# Fitting a nanobody to a DUF7673 family protein

The site on this DUF7673 family protein poses a problem of mixed chemistry. Its helices and loops present aromatic and aliphatic side chains alongside polar backbone groups, and a binder must match their shapes while paying for any hydrogen bonds to water that it breaks. All structures and binding outcomes here are computer predictions, not measurements.

Target sequence: MSKKPSAACVLQPHEPMLVQQAEWACRAKDATALAGPAYERLLSLVETGRDSGQLGGVAAFVAATVGLHHFDIYDLRALDVEHSDDVLVCLDAIRWGKCHIADLVPDGFARAYQAAVDWGYAAAV

Starting nanobody: EVQLVESGGGVVQPGGSLRLSCVASRITYRLRLMAWYRQTPGNQRDWLATIFPFGYTFYADSVKGRFTVSRDNAKNTVYLQMNSLRPEDTALYYCRDLVRDYWGQGTLVTVSS

Computed backbone of the complex, before any changes:
Amino acid sequence: MSKKPSAACVLQPHEPMLVQQAEWACRAKDATALAGPAYERLLSLVETGRDSGQLGGVAAFVAATVGLHHFDIYDLRALDVEHSDDVLVCLDAIRWGKCHIADLVPDGFARAYQAAVDWGYAAAV
Amino acid sequence: EVQLVESGGGVVQPGGSLRLSCVASRITYRLRLMAWYRQTPGNQRDWLATIFPFGYTFYADSVKGRFTVSRDNAKNTVYLQMNSLRPEDTALYYCRDLVRDYWGQGTLVTVSS
Repeated sequence: MSKKPSAACVLQPHEPMLVQQAEWACRAKDATALAGPAYERLLSLVETGRDSGQLGGVAAFVAATVGLHHFDIYDLRALDVEHSDDVLVCLDAIRWGKCHIADLVPDGFARAYQAAVDWGYAAAV
Repeated sequence: EVQLVESGGGVVQPGGSLRLSCVASRITYRLRLMAWYRQTPGNQRDWLATIFPFGYTFYADSVKGRFTVSRDNAKNTVYLQMNSLRPEDTALYYCRDLVRDYWGQGTLVTVSS
């Protein structure tokens, strides 16, 4: 049995449209809560990592989240499972759009920009 | 080839204000990560401010509180609002595309009494 929803996510049985809206709101809230830690792990990986073969895909992803580069979706197959899981968590939050993903971590925009610079996707200031 | 075009420079008294604009020479080129710089004769270009496609901004300490970078994505234009201008702000002001590393030709700002 999956984790029970919080009291804020209790469904109202008599309004199918309201029930669906409440379910989606709960999903959006849960996805957003997971995305901060996931995005932090991906940023930390590119900031401290030394393996360019795997890190190129993660760097492209973080640059794409701030509009500075593209991300090839088949790069998910080249990532270790733990990193590709974090990308999927971030994508789930991004599609709900409750806030910008870079706002979920300290200095997220600056860190994503620096990753883009380090990988040649943007010029340093 | 894409060129960036700055405008809005001119002569202003100390304490005055100016707004600079930056556009691309080709209508189909969408501005993304953009920055403003300035340069005095014999010196390197100084970074002033950067603006992301989503509107997030960074500023050099020297201009925080006086200069504001902004964008209007519908007009594909980036702006630099300069307030409380000082004689030391006299310079040639450039916009730069940080993704493709394109520069504009510059627009001259002179702050003089």

Numbering is sequential along each chain rather than by an antibody scheme, and residues are the binder's unless marked as the target's. Each variant is made from and compared with the template, the best design so far.

At the start, Leu33 in CDR1 and Phe52, Pro53, Phe54, Tyr56 and Phe58 in CDR2 cover target Val66, Leu68, His100, Phe109, Ala110 and Tyr113. Framework Trp47, with Arg96 and Leu98 of CDR3, meets the target's C-terminal tail.

## F52L

If F52L goes into the binder, is the complex more or less stable?

Prediction: Much less stable. Phe52 rests against target Val66, Phe109 and Tyr113, whereas the leucine variant has no reliably modelled pose. A smaller, branched side chain probably cannot replace the ring's broad contact.

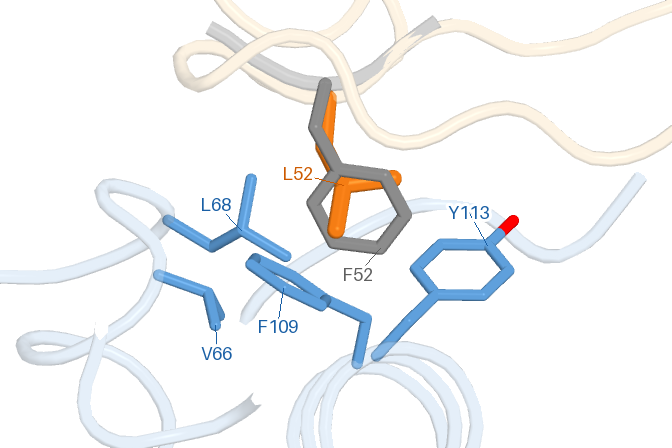
F52L beside target Val66, Leu68, Phe109 and Tyr113, with the old side chain gray, the new one orange and target residues blue. Each close-up shows one of several predicted models, with close polar atoms joined by dashes; the text counts only contacts that most of the models share.

## F58Y

Suppose F58Y is introduced. What happens to binding?

Prediction: It probably weakens. Tyr58 keeps the contacts with target Phe109 and Ala110 and adds a hydrogen bond to the latter's backbone. That bond may not repay the cost of stripping water from the hydroxyl.

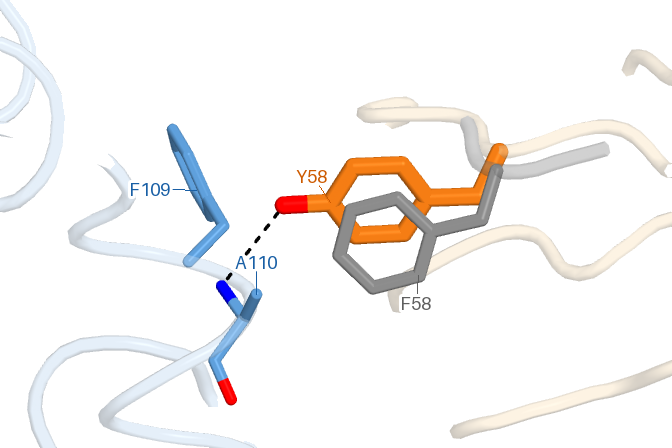
F58Y with target Phe109 and Ala110.

## F52W and P53I

What happens to binding when the binder carries F52W and P53I?

Prediction: It probably deteriorates. Trp52 keeps the old ring's partners and adds target Leu68, which position 53 no longer holds. Arg32 gains a hydrogen bond to the backbone of target Gly67, while Phe58 loses target Ala110. Neither edit can be blamed separately.

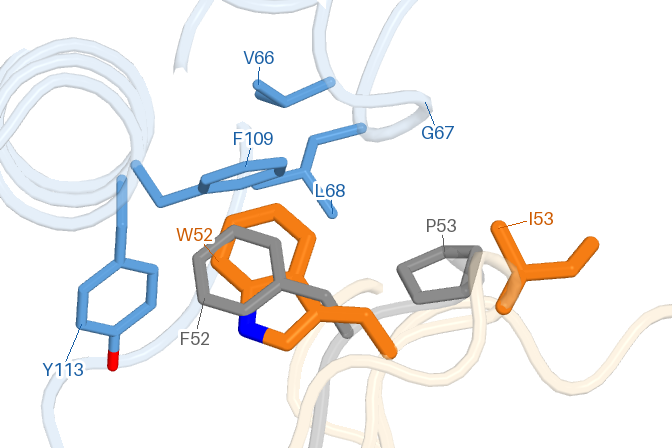
F52W and P53I with target Val66, Gly67, Leu68, Phe109 and Tyr113.

## L33V and P53G

With L33V and P53G, is the complex more or less stable?

Prediction: Far less stable. In the template, both positions touch target Leu68, and Leu33 also reaches target Tyr113. The variant cannot be placed with confidence. Lost nonpolar surface or a loop loosened by glycine could be responsible.

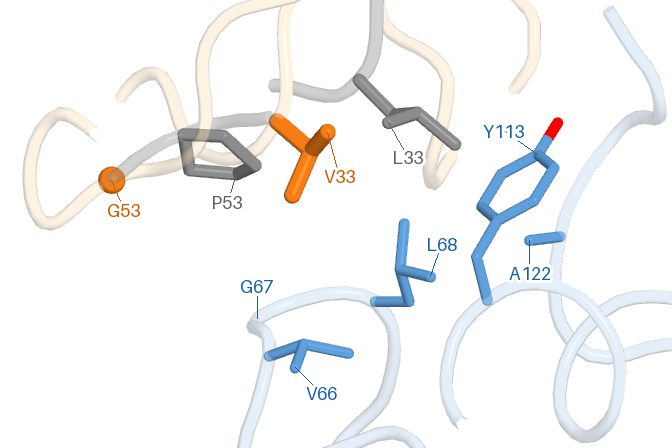
L33V and P53G with target Val66, Gly67, Leu68, Tyr113 and Ala122.

## L33V and P53S

Suppose L33V comes with P53S instead. How does binding respond?

Prediction: It probably weakens sharply. Again, the arrangement around target Leu68 and Tyr113 gives way to an uncertain pose. The shared valine is a suspect, but both variants also remove the proline.

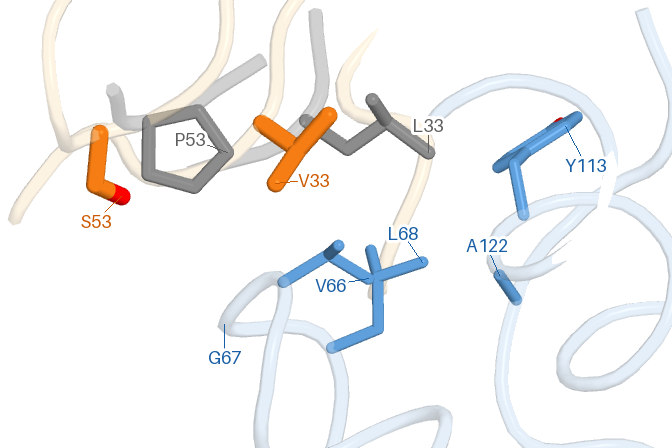
L33V and P53S with target Val66, Gly67, Leu68, Tyr113 and Ala122.

## T50F

What happens to binding when the binder carries T50F?

Prediction: It probably improves. Thr50 in CDR2 only grazes target Val125, while Phe50 packs against both that residue and target Tyr113. A larger, nonpolar side chain seems to suit this space between helix and tail. T50F joins the template.

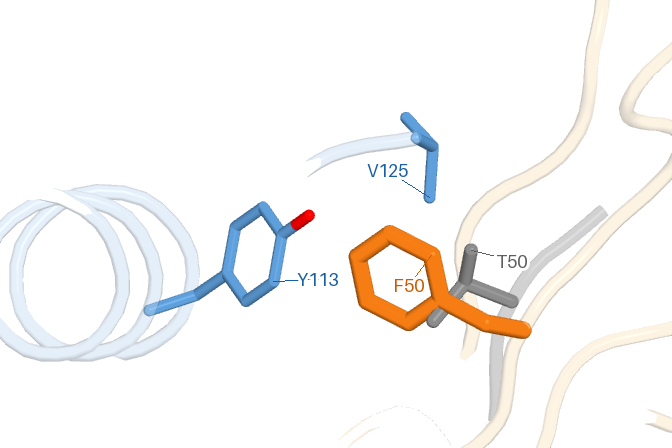
T50F with target Tyr113 and Val125.

## F52W

If F52W alone enters this template, is the complex more or less stable?

Prediction: Much less stable. Trp52 adds target Leu68 to its partners and Asp101 reaches target Ala123, but Phe58 loses target Ala110 and Leu98 loses target Val125. The bulkier ring may gain its contact by displacing other parts of the interface.

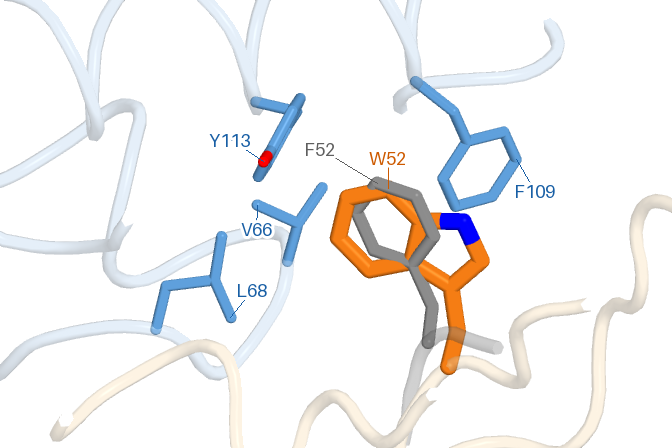
F52W with target Val66, Leu68, Phe109 and Tyr113.

## R32L and F50T

Suppose R32L and F50T are introduced. What happens to binding?

Prediction: It likely weakens. Arg32 in CDR1 brushes target Gly67 and Leu68, while Leu32 makes no lasting contact. Thr50 gives up target Tyr113 and most contact with target Val125, although Pro53 gains target Leu68. Undoing T50F plausibly explains the decline, but the share due to R32L is unknown.

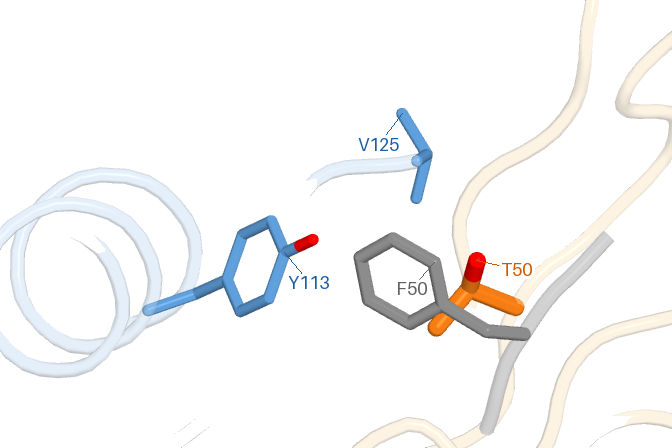
F50T with target Tyr113 and Val125.

## F52N

How does binding fare when the binder carries F52N?

Prediction: It probably deteriorates greatly. No dependable pose emerges once the ring against target Val66, Phe109 and Tyr113 is gone. A small polar amide seems a poor partner for this hydrophobic patch.

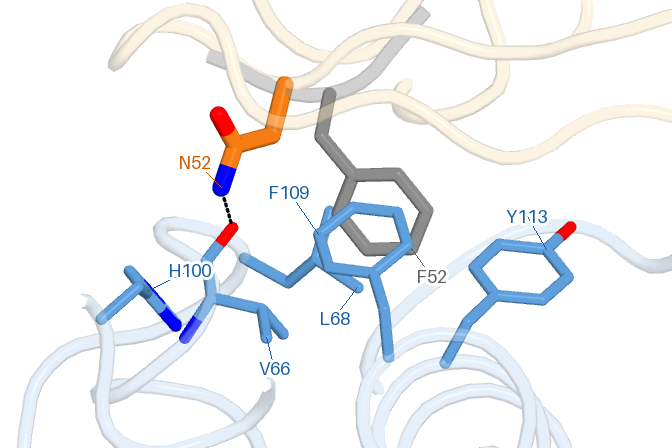
F52N with target Val66, Leu68, His100, Phe109 and Tyr113.

## F54V

If F54V goes into the binder, is the complex more or less stable?

Prediction: More stable. Phe54 touches target Val66 and His100, whereas Val54 touches target His100 and Phe109. Phe52 also gains target Leu68. The compact side chain may let CDR2 settle more snugly. F54V joins T50F in the template.

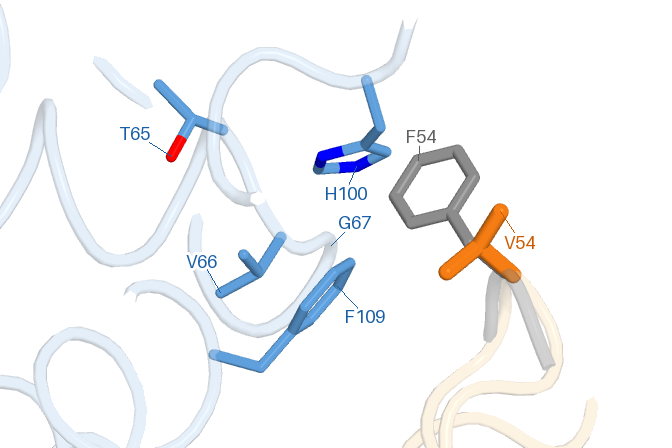
F54V with target Thr65, Val66, Gly67, His100 and Phe109.

## F52Y

Suppose F52Y is introduced. How does binding respond?

Prediction: It probably weakens. Tyr52 still lies against target Val66, Leu68 and Phe109, and it hydrogen-bonds to the backbone of target Phe109 and Tyr113. However, it stops packing against target Tyr113, and Pro53 loses target Gly67. Accommodating the hydroxyl may cost more than its bonds return.

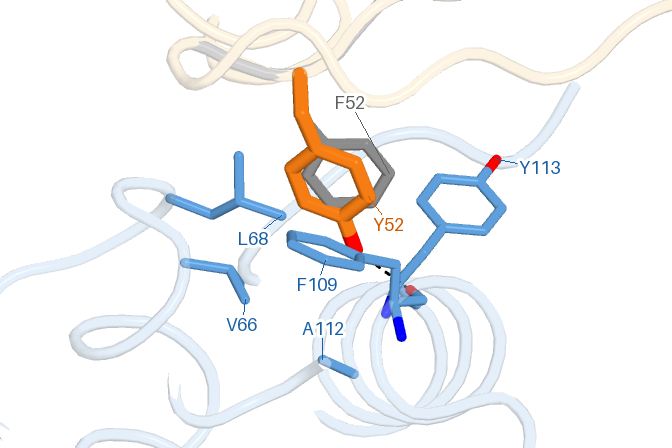
F52Y with target Val66, Leu68, Phe109, Ala112 and Tyr113.

## P53E

What happens to binding when the binder carries P53E?

Prediction: It probably stays level. Pro53 touches target Gly67, while Glu53 has no consistent partner. Phe52 also loses target Leu68 and Tyr113, and Arg96 loses its hydrogen bond to target Ala124. The contacts do not explain this tolerance. The template keeps proline.

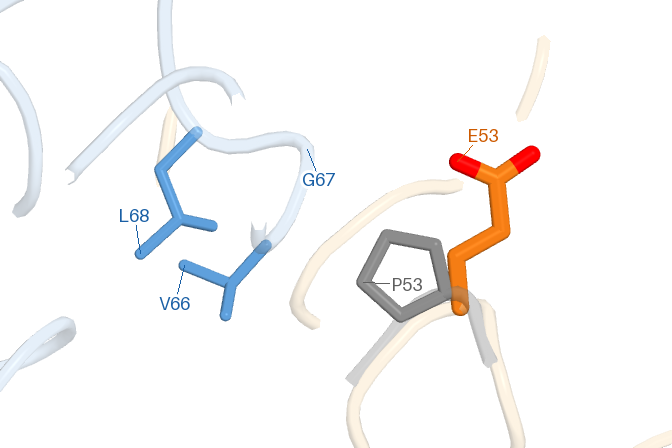
P53E with target Val66, Gly67 and Leu68.

## V99S

With V99S, is the complex more or less stable?

Prediction: Less stable. Val99 in CDR3 leans on target Leu68, whereas Ser99 hydrogen-bonds to that residue's backbone. Nonpolar contact appears to be worth more here than a bond that water could also supply, even though Asp101 gains contact with target Ala123.

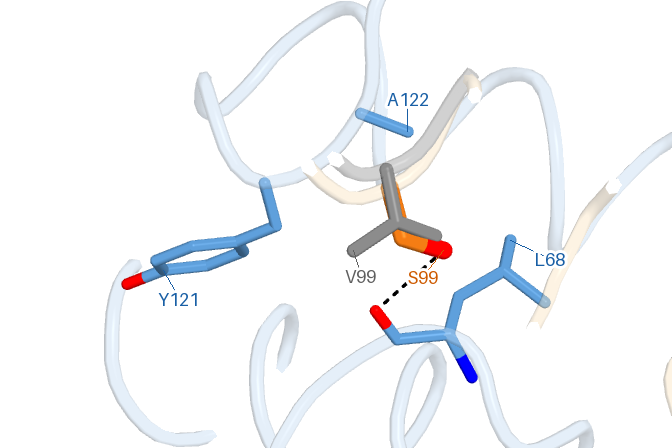
V99S with target Leu68, Tyr121 and Ala122.

## Y56F

Suppose Y56F is introduced. What happens to binding?

Prediction: Probably little change. Either ring sits against target Phe109, suggesting that the hydroxyl contributes little. The template keeps tyrosine.

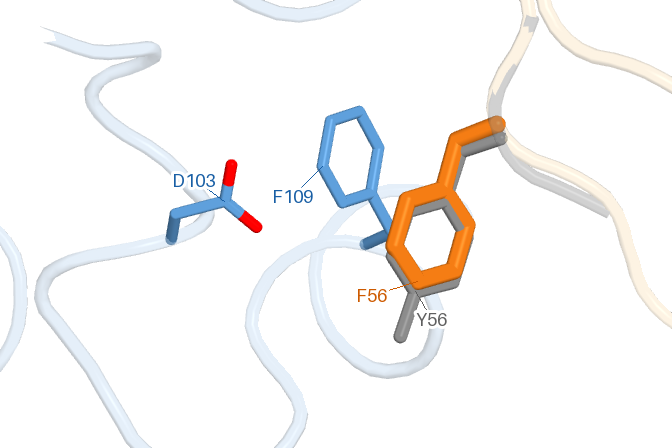
Y56F with target Asp103 and Phe109.

## F50T

How does binding fare when the binder carries F50T alone?

Prediction: It probably deteriorates sharply. Phe50 spans target Tyr113 and Val125, and the threonine variant has no trustworthy pose. This isolated reversal supports the value of nonpolar bulk at position 50.

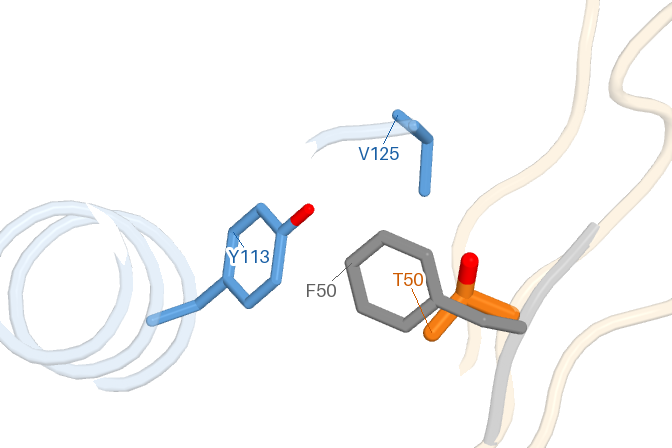
F50T, with the variant laid onto the template's pose, beside target Tyr113 and Val125.

## F50L and Y56H

If F50L and Y56H go in together, is the complex more or less stable?

Prediction: More stable. Leu50 only skims target Tyr113 and gives up target Val125, while His56 preserves the contact with target Phe109. Pro53 gains target Leu68, and Leu98 loses target Val125. These contacts do not readily explain the gain, and neither edit can take sole credit. Both enter the template.

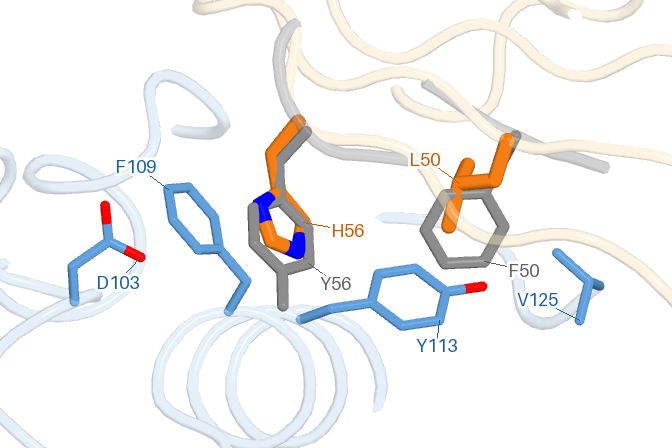
F50L and Y56H with target Asp103, Phe109, Tyr113 and Val125.

## T50L, F54V and Y56H together

The last variant is the best overall, differing from the start by T50L, F54V and Y56H. It is predicted to bind far better than the starting nanobody, with a confidently modelled interface.

Final sequence: EVQLVESGGGVVQPGGSLRLSCVASRITYRLRLMAWYRQTPGNQRDWLALIFPVGHTFYADSVKGRFTVSRDNAKNTVYLQMNSLRPEDTALYYCRDLVRDYWGQGTLVTVSS

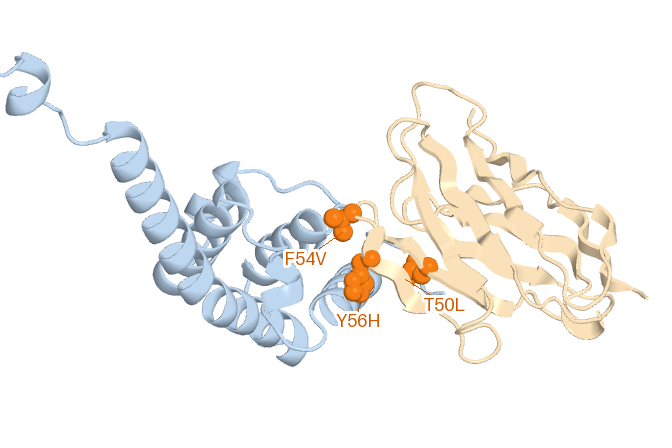
The whole final complex, with the target pale blue, the binder pale orange and side chains that differ from the start as orange spheres.

## What this target wants

The predictions favor a closely fitted, largely nonpolar surface built around Phe52, which meets target Val66, Phe109 and Tyr113. Phenylalanine outperforms leucine, asparagine, tyrosine and tryptophan there. Around it, they favor a sizeable hydrophobic side chain at 50, compact valine at 54, phenylalanine at 58 and valine at 99. Position 56 accepts several rings against target Phe109, with histidine tested only alongside Leu50.

Leu33 and Pro53 cover target Leu68, and changing both is disfavored, although position 53 alone tolerates glutamate. At the tail, Trp47 touches target Val125, while Arg96 and Leu98 hydrogen-bond to the backbone of target Ala124 and Ala123, respectively. No variant edits those three binder positions.

The predictions argue against resizing the ring at 52, returning to threonine at 50, or placing hydroxyls at 52, 58 or 99, where each makes a new backbone hydrogen bond yet lowers predicted binding.